The target is the JAB-like toxin 1 domain-containing protein from Bacteroides acidifaciens.

Target sequence: VDPMAEKYYEITPYGYCLNNPIRKIDPTGMVSRDFRIDTNGNIRPIGQSDDKPDRLIGTNQSTDKDESIIVNDKTILPALAGKSNIENRAAPLEGKIVRKVSKGKYSIEVIPTMRQGHAATTRSKADAKNIFIFASKTSNVEWSLSHYKNGNSVVGTLHENSQAPQFSVLGEGYELENQVYDAHSHTGTNPNVDFVPSTPDINAARCLIKVSPNAKVEIYAPWKPGNQWIKLNSYAK

Starting binder sequence: MDIEMDPDDNSFRLRGDGVDILVRVKFKGPDKYKGSVDANKPLSDDQLDEVIEAIGMFLTYASARGIKLEDDDD

Predicted starting complex, target first:
């Protein structure tokens, strides 16, 4: 049974009259909108709704049924639906050349390729987390959720099934020392791969904890039986 | 293998499975980098793949810390 609070409702025509049927004078142009997420994590606007917060609609990958969530910060979904606004180096690295110099000595040249993605910054931890969970269940790509000392949260994706974004690329205020929470999602149902941390996951957590010792680091595996949150802190000791 | 980052020295170290690997990372040009690998013994292909993955982690970590890499004079 679909969550009733998340059901999609009939979309009505929208304009400045959404909440005041005619002569609404909202010069900001910020209106209530419906957005849809697809299995590649692409978010697009699909309509407007009368007098309501923004809504994100997607198909649950386990049940094959449409679900929705409410997003109260109206800046989030437009940022995720807009132009690509982050990039990270591809992991694993591509464009590499390995040369053996002598016994036990090597020279490795790399030309990293870049992966483009979308991120939204918000003061709403709840909106960011709800989007992270929902997007992890409605797409086949990895998502990241981070919280920072400055009170901002970031949620985003590189649209890749094997790599989640690092948000330090956003610059001032998003340094690792300022990160107090990190999570990324694992897509899939293989218990030996998707329900456990990889060595790179553990090493990345160690790097964060070294400079932010109280940071909480998790993996969200939506299809894992039992507790879907894997605490990386335990592995990174 | 366990990684220990030393971004101020443009380096990281990997240890485990009887190996001890020091990697120094230098800038070679826009989007081009060199890792000079010094291991205590010859590395397998799988271990070299781990080193390459660790270079990617190091580049992300150094960028996140605002560390500039030294130019490769070679």
């Amino acid at each position: 049974v679909d969550p009733m609070a998340e059901k999609y409702y009939e979309i009505t025509p929208y304009g400045y009259c959404l909440n005041n049927p005619i002569r609404k004078i909202d010069p900001t142009g910020m209106v209530s909108r419906d957005f849809r997420i697809d299995t590649n994590g692409n978010i697009r606007p699909i309509g407007q709704s009368d007098d309501k917060p923004d809504r994100l609609i997607g198909t649950n990958q386990s049940t094959d049924k449409d679900e929705s969530i409410i997003v109260n910060d109206k800046t989030i979904l437009p940022a995720l639906a807009g132009k690509s606004n982050i990039e990270n180096r591809a992991a694993p690295l591509e464009g590499k050349i390995v040369r053996k110099v002598s016994k036990g000595k090597y020279s490795i040249e790399v030309i990293p390729t870049m992966r483009q993605g979308h991120a939204a910054t918000t003061r709403s931890k709840a909106d960011a987390k709800n989007i992270f969970i929902f997007a992890s269940k409605t797409s086949n790509v990895e998502w990241s959720l981070s919280h920072y000392k400055n009170g901002n949260s970031v949620v985003g994706t590189l649209h890749e099934n094997s790599q989640a974004p690092q948000f330090s690329v956003l610059g001032e205020g998003y340094e690792l020392e300022n990160q107090v929470y990190d999570a990324h999602s694992h897509t899939g149902t293989n218990p030996n791969v998707d329900f456990v941390p990889s060595t790179p996951d553990i090493n990345a957590a160690r790097c964060l904890i070294k400079v932010s010792p109280n940071a909480k680091v998790e993996i969200y595996a939506p299809w894992k039986p039992g507790n879907q949150w894997i605490k990386l802190n335990s592995y990174a000791k | 293998m366990d990684i220990e980052m030393d971004p101020d020295d443009n380096s990281f170290r990997l240890r485990g499975d009887g190996v001890d690997i020091l990697v120094r990372v230098k800038f070679k040009g826009p989007d081009k980098y060199k890792g000079s690998v010094d291991a205590n013994k010859p590395l397998s292909d799988d271990q070299l793949d781990e080193v390459i993955e660790a270079i990617g982690m190091f580049l992300t970590y150094a960028s996140a810390r605002g560390i500039k890499l030294e130019d490769d004079d070679d």

All structures and changes in binding described here were predicted by computation, and none was checked by experiment.

## Round 1: positions 37, 39 and 42

The binder replacements were V to R at position 37, A to G at 39 and P to S at 42. V37 and A39 had paired backbones with target Y106 and G104, while P42 touched target K103. The variant ranked far worse than the start and had no reliable pose. Arginine may have fitted poorly against the target's Y106 and I108, and glycine may have loosened the strand.

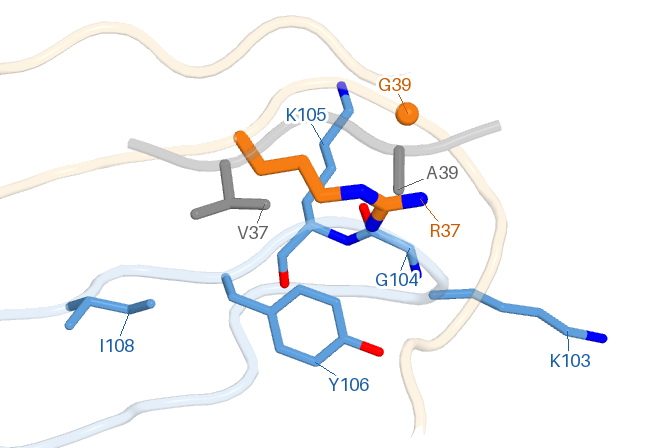
V to R at 37 and A to G at 39, overlaid on the earlier pose, with old side chains gray, new ones orange and target residues, including G104, Y106 and I108, blue. Here and below, any dashes link polar atoms that lie close in one sampled model; the description keeps to bonds found in a majority of the models.

## Round 2: positions 5 and 39

M to Q at position 5 accompanied A to L at 39, where the old residues had rested on target C207 and G104. Predicted affinity was much lower, and the binder could not be placed confidently. Leucine possibly crowded the end of the paired strand.

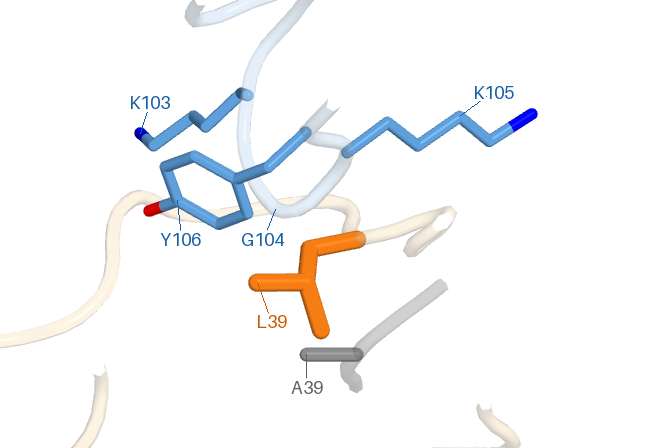
A to L at 39, overlaid on the earlier pose beside target G104 and Y106.

## Round 3: positions 28, 52 and 55

This round combined K to E at position 28, I to E at 52 and I to K at 55. K28 had formed a salt bridge with target E109, and both helix isoleucines had covered target L93 and I108. The set was predicted to be severely damaging, and no convincing complex emerged. Burying charges and facing E109 with another acid were plausible causes.

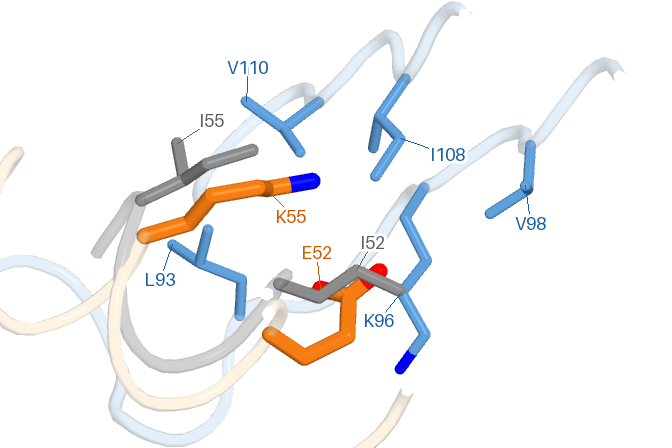
I to E at 52 and I to K at 55, overlaid on the earlier pose near target L93, K96 and I108.

## Round 4: positions 27 and 35

F to R at position 27 came with G to A at 35. F27 had no lasting target contact, while G35 paired backbones with target I108. The changes were predicted to be harmless but were not kept. Alanine preserved the pairing, suggesting room for a methyl group.

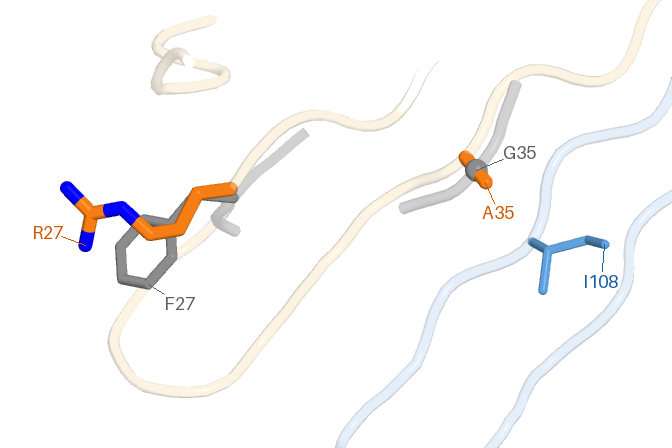
G to A at 35 and F to R at 27, with target I108.

## Round 5: positions 32, 33 and 48

K to E at position 32, Y to H at 33 and L to R at 48 altered residues touching target I111, V110 and Y106, respectively. The variant ranked worse than the start. H33 lost the backbone bond to V110, E32 only grazed target E109, and R48 met target I97, suggesting that the binder had slipped.

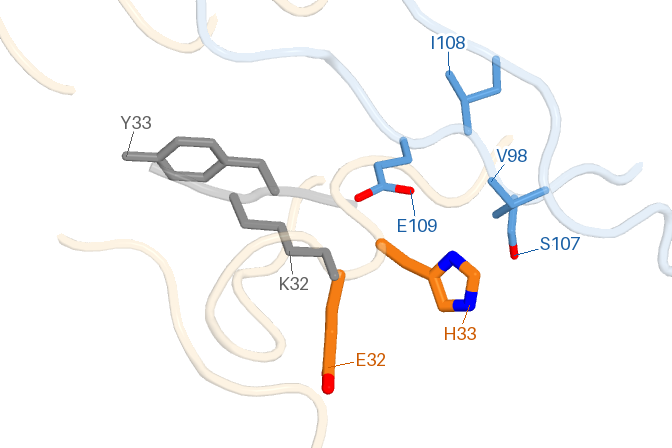
Y to H at 33 and K to E at 32 near target I108 and E109, with the old binder overlaid on the new pose.

## Round 6: positions 3, 35 and 59

Next came I to R at position 3, G to Q at 35 and L to F at 59, at contacts with target N203, I108 and R89. These were expected to reduce affinity greatly. Although F59 also reached target L93 and V110, the binder's N-terminus lost bonds to target N203 and R206, perhaps because R206 repelled the new arginine.

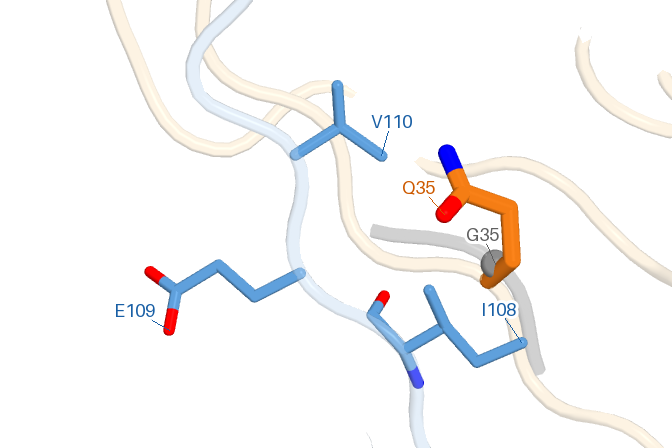
G to Q at 35, with target I108, E109 and V110.

## Round 7: positions 48, 64 and 65

The binder's helix received L to F at position 48, A to E at 64 and R to S at 65, where it had contacted target Y106, L176 and E177. It ranked far worse. E64 hydrogen-bonded to target S168, but the salt bridge to E177 disappeared. Adding an acid while removing a base near that glutamate was probably unfavorable.

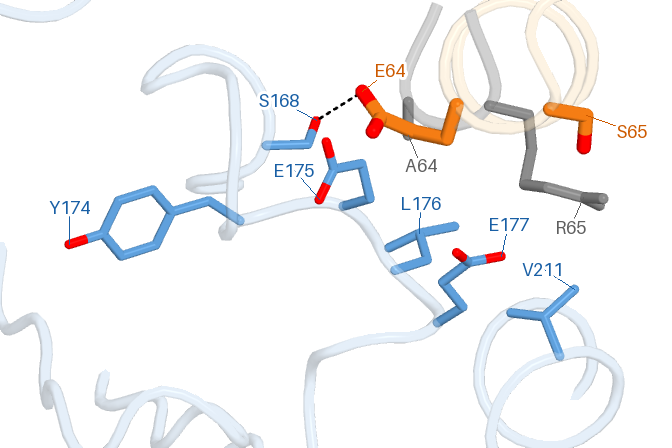
A to E at 64 and R to S at 65, with target S168, L176 and E177.

## Round 8: positions 3 and 33

I to A at position 3 was paired with Y to F at 33. I3 had lain against target N203, and Y33 against target V110 and P112. Predicted affinity was higher, making this the best design so far. A3 still touched N203, F33 retained the V110 backbone bond and P112 contact, and binder M5 gained a hydrogen bond to target K210. Alanine may have let the first strand settle, though neither replacement was tested alone.

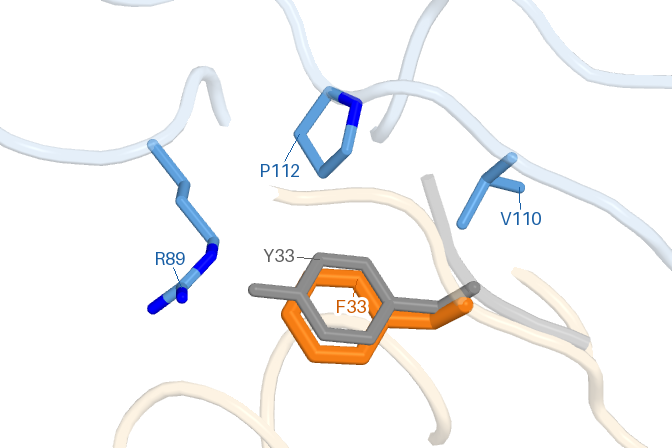
Y to F at 33, with target R89, V110 and P112.

## Round 9: positions 33, 46 and 65

F to Y at position 33, beside target P112, came with D to E at 46, which lacked stable target contacts, and R to K at 65, which had bridged to target E177. The result ranked worse than the round 8 design. Y33 hydrogen-bonded to target R89, but K65 lost the salt bridge, possibly through its shorter reach.

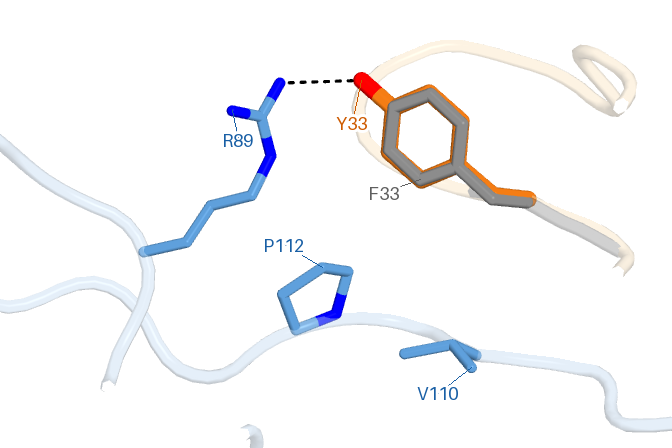
F to Y at 33, with target R89, V110 and P112.

## Round 10: positions 35 and 64

The replacements were G to V at position 35, opposite target I108, and A to S at 64, which had brushed target L176. They were predicted to be very harmful. Both new residues packed against those neighbors, but binder V37 lost its I108 contact and bonds to target R206 and K210 vanished. Branched valine may have shifted the binder.

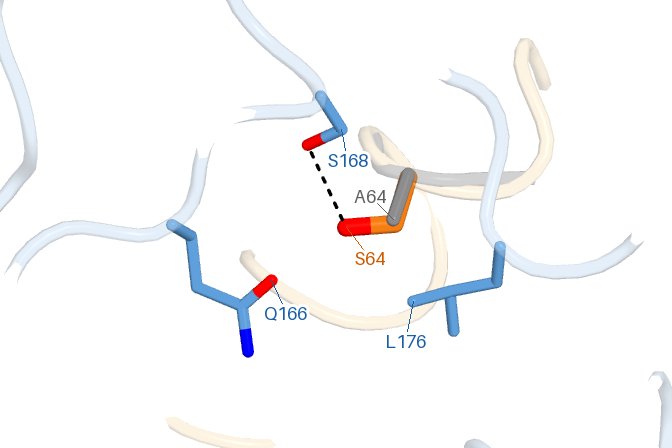
A to S at 64, with target Q166, S168 and L176.

## Round 11: positions 32, 42 and 43

K to I at position 32 joined P to N at 42 and L to F at 43. K32 had touched target I111, and the two loop residues had sat by target Y106. The variant ranked far worse, with an uncertain pose. Losing proline's rigidity while enlarging its neighbor could have distorted the loop.

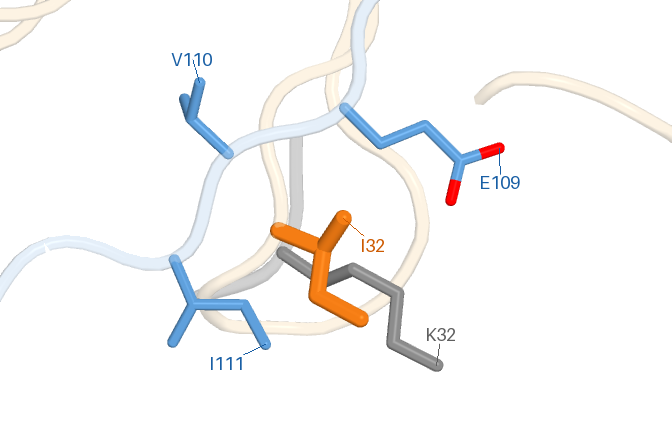
K to I at 32, with target E109, V110 and I111.

## Round 12: positions 39 and 51

A to N at position 39 changed the backbone partner of target G104, and V to A at 51 trimmed a residue grazing target I108. Predicted affinity was far lower, and no dependable pose was found. All three departures from A39 had ended this way, suggesting a preference for alanine, although each came with other replacements.

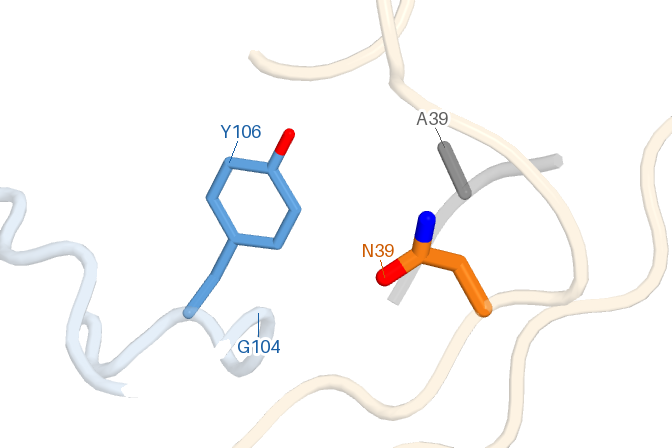
A to N at 39, with target G104 and Y106.

## Round 13: positions 36, 43 and 64

This variant carried S to E at position 36, L to T at 43 and A to M at 64. S36 had skimmed target Y106, L43 had leaned on it, and A64 had been near target L176. It ranked worse. T43 hydrogen-bonded to target K103 and Y106, and M64 spread over target Q166, S168 and L176. These gains perhaps failed to offset lost hydrophobic packing on target Y106 and I108.

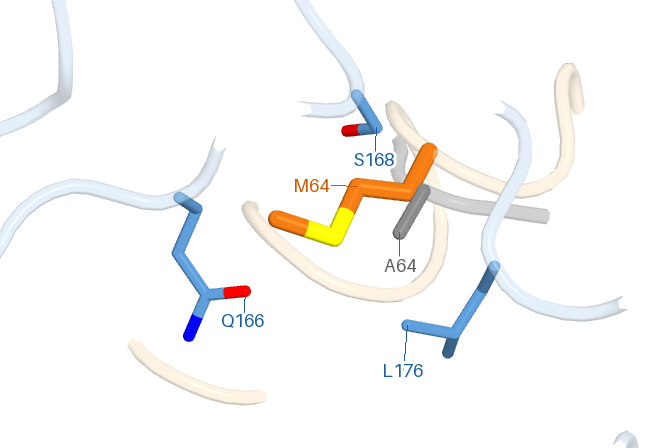
A to M at 64, with target Q166, S168 and L176.

## Round 14: positions 32, 34 and 57

K to V at position 32, K to R at 34 and M to Q at 57 were made together. On the target, the old residues had touched I111, brushed S107 through E109, and covered P200 and N203, respectively. The combination was expected to enhance affinity and became the best design so far. V32 kept its contact, R34 lay against E109, and Q57 hydrogen-bonded to the P200 backbone. An amide can donate a bond that methionine cannot, and valine suits strands, so several effects may have contributed.

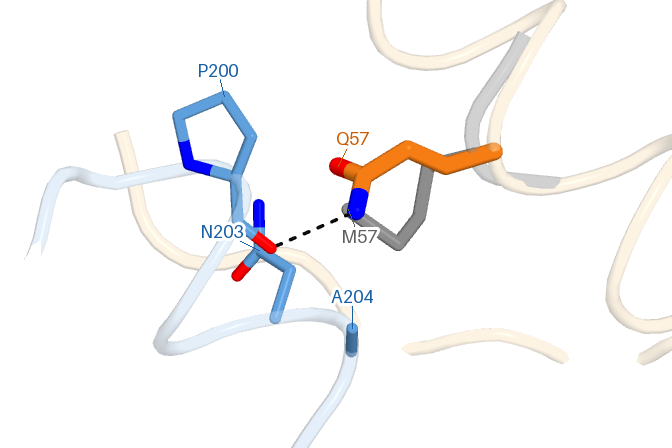
M to Q at 57, with target P200, N203 and A204.

## Round 15: positions 2, 42 and 60

D to L at position 2, P to D at 42 and T to N at 60 affected a salt bridge to target R206 and packing on target K103 and Q166. Against the round 14 design, predicted affinity was lower. L2 met target I202, D42 bridged to target K100, and N60 bonded to target R89. These gains did not explain the decline, though losing the R206 bridge or proline's stiffness might.

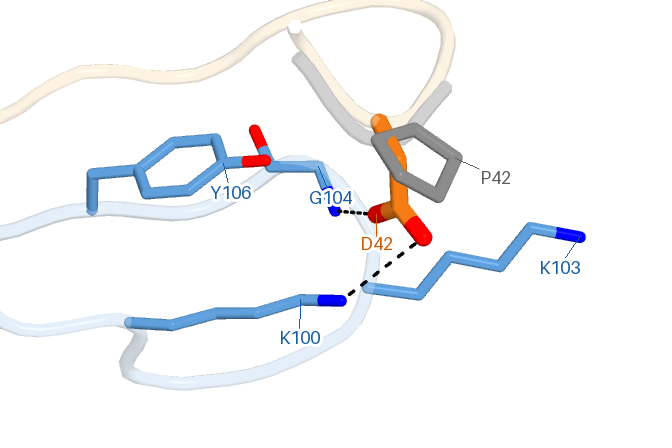
P to D at 42, with target K100, K103 and G104.

## Round 16: positions 2, 27 and 31

D to L at position 2 and F to R at 27 returned alongside D to N at 31. D2 had bridged to target R206, F27 had no regular partner, and D31 had lightly touched target V110 through P112. The trio was predicted to be advantageous and was carried forward. N31 hydrogen-bonded to the P112 backbone, binder E4 took over the R206 bridge, and binder M1 and A3 gained bonds to target N203 and R206. That compensation may explain why losing D2 was acceptable here.

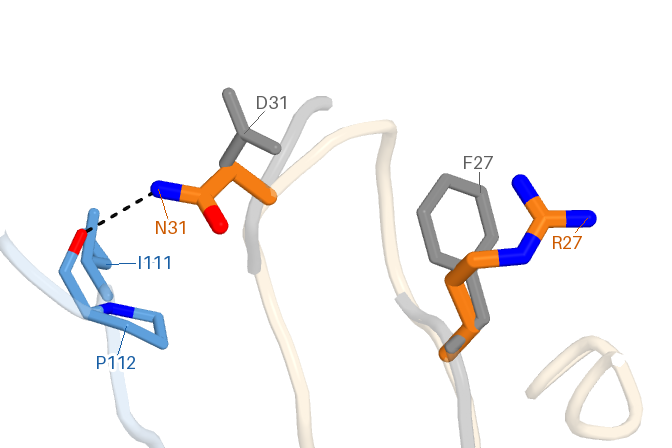
D to N at 31 and F to R at 27, with target I111 and P112.

## Round 17: positions 35 and 52

G to R at position 35 and I to Y at 52 enlarged two residues contacting target I108. The variant ranked far worse than the best design so far. Both new side chains touched I108, but binder residues 31 to 33 lost contacts with target V110 through P112. The extra bulk probably pried away that end of the strand.

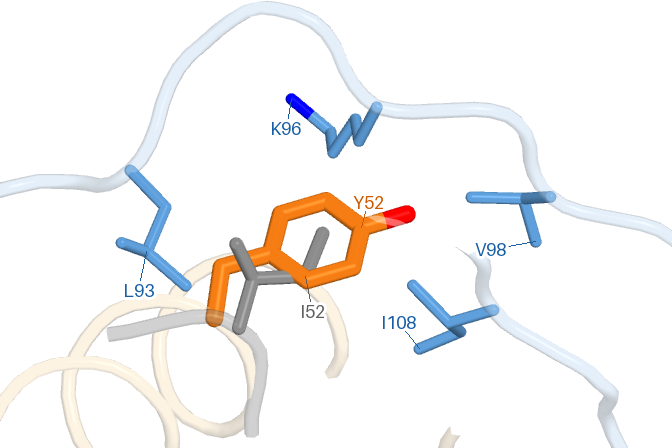
I to Y at 52, with target L93, K96, V98 and I108.

## What the target wants

The best design overall came from round 16 and ranked far better than the start. It carried the replacements from rounds 8, 14 and 16, giving the binder L2, A3, R27, N31, V32, F33, R34 and Q57.

Final binder sequence: MLAEMDPDDNSFRLRGDGVDILVRVKRKGPNVFRGSVDANKPLSDDQLDEVIEAIGQFLTYASARGIKLEDDDD

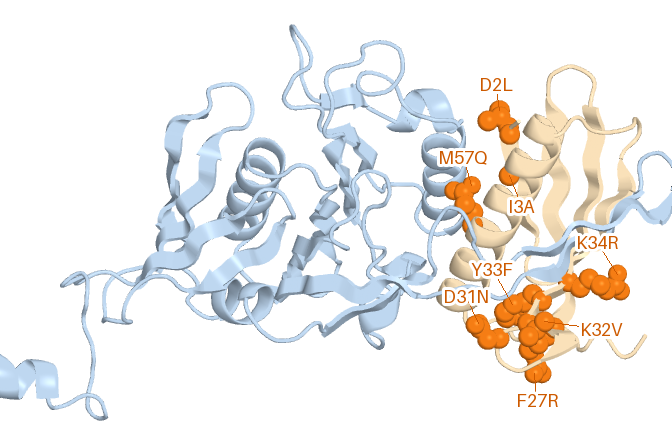
The final complex, with the target pale blue, the binder pale orange and side chains that differ from the start as orange spheres.

The predictions favored a binder strand whose positions 33, 35, 37 and 39 paired with target V110, I108, Y106 and G104. They preferred phenylalanine at 33, glycine or alanine at 35, valine at 37 and alanine at 39, followed by P42 and L43 in the loop. Aliphatic helix residues at 48, 52 and 55 covered target Y106, L93 and I108, while binder Y61 and a small A64 met target L176.

Around that core, the favored design had alanine at 3, an acid near target R206, arginine at 65, and amides at 31 and 57 bonding to the target's backbone. Because replacements always came in groups, these individual preferences remain inferences. The predictions argued against bulk at 35, any tested change at 39, charges on the hydrophobic helix face, and extra contacts bought at the expense of strand pairing or core packing.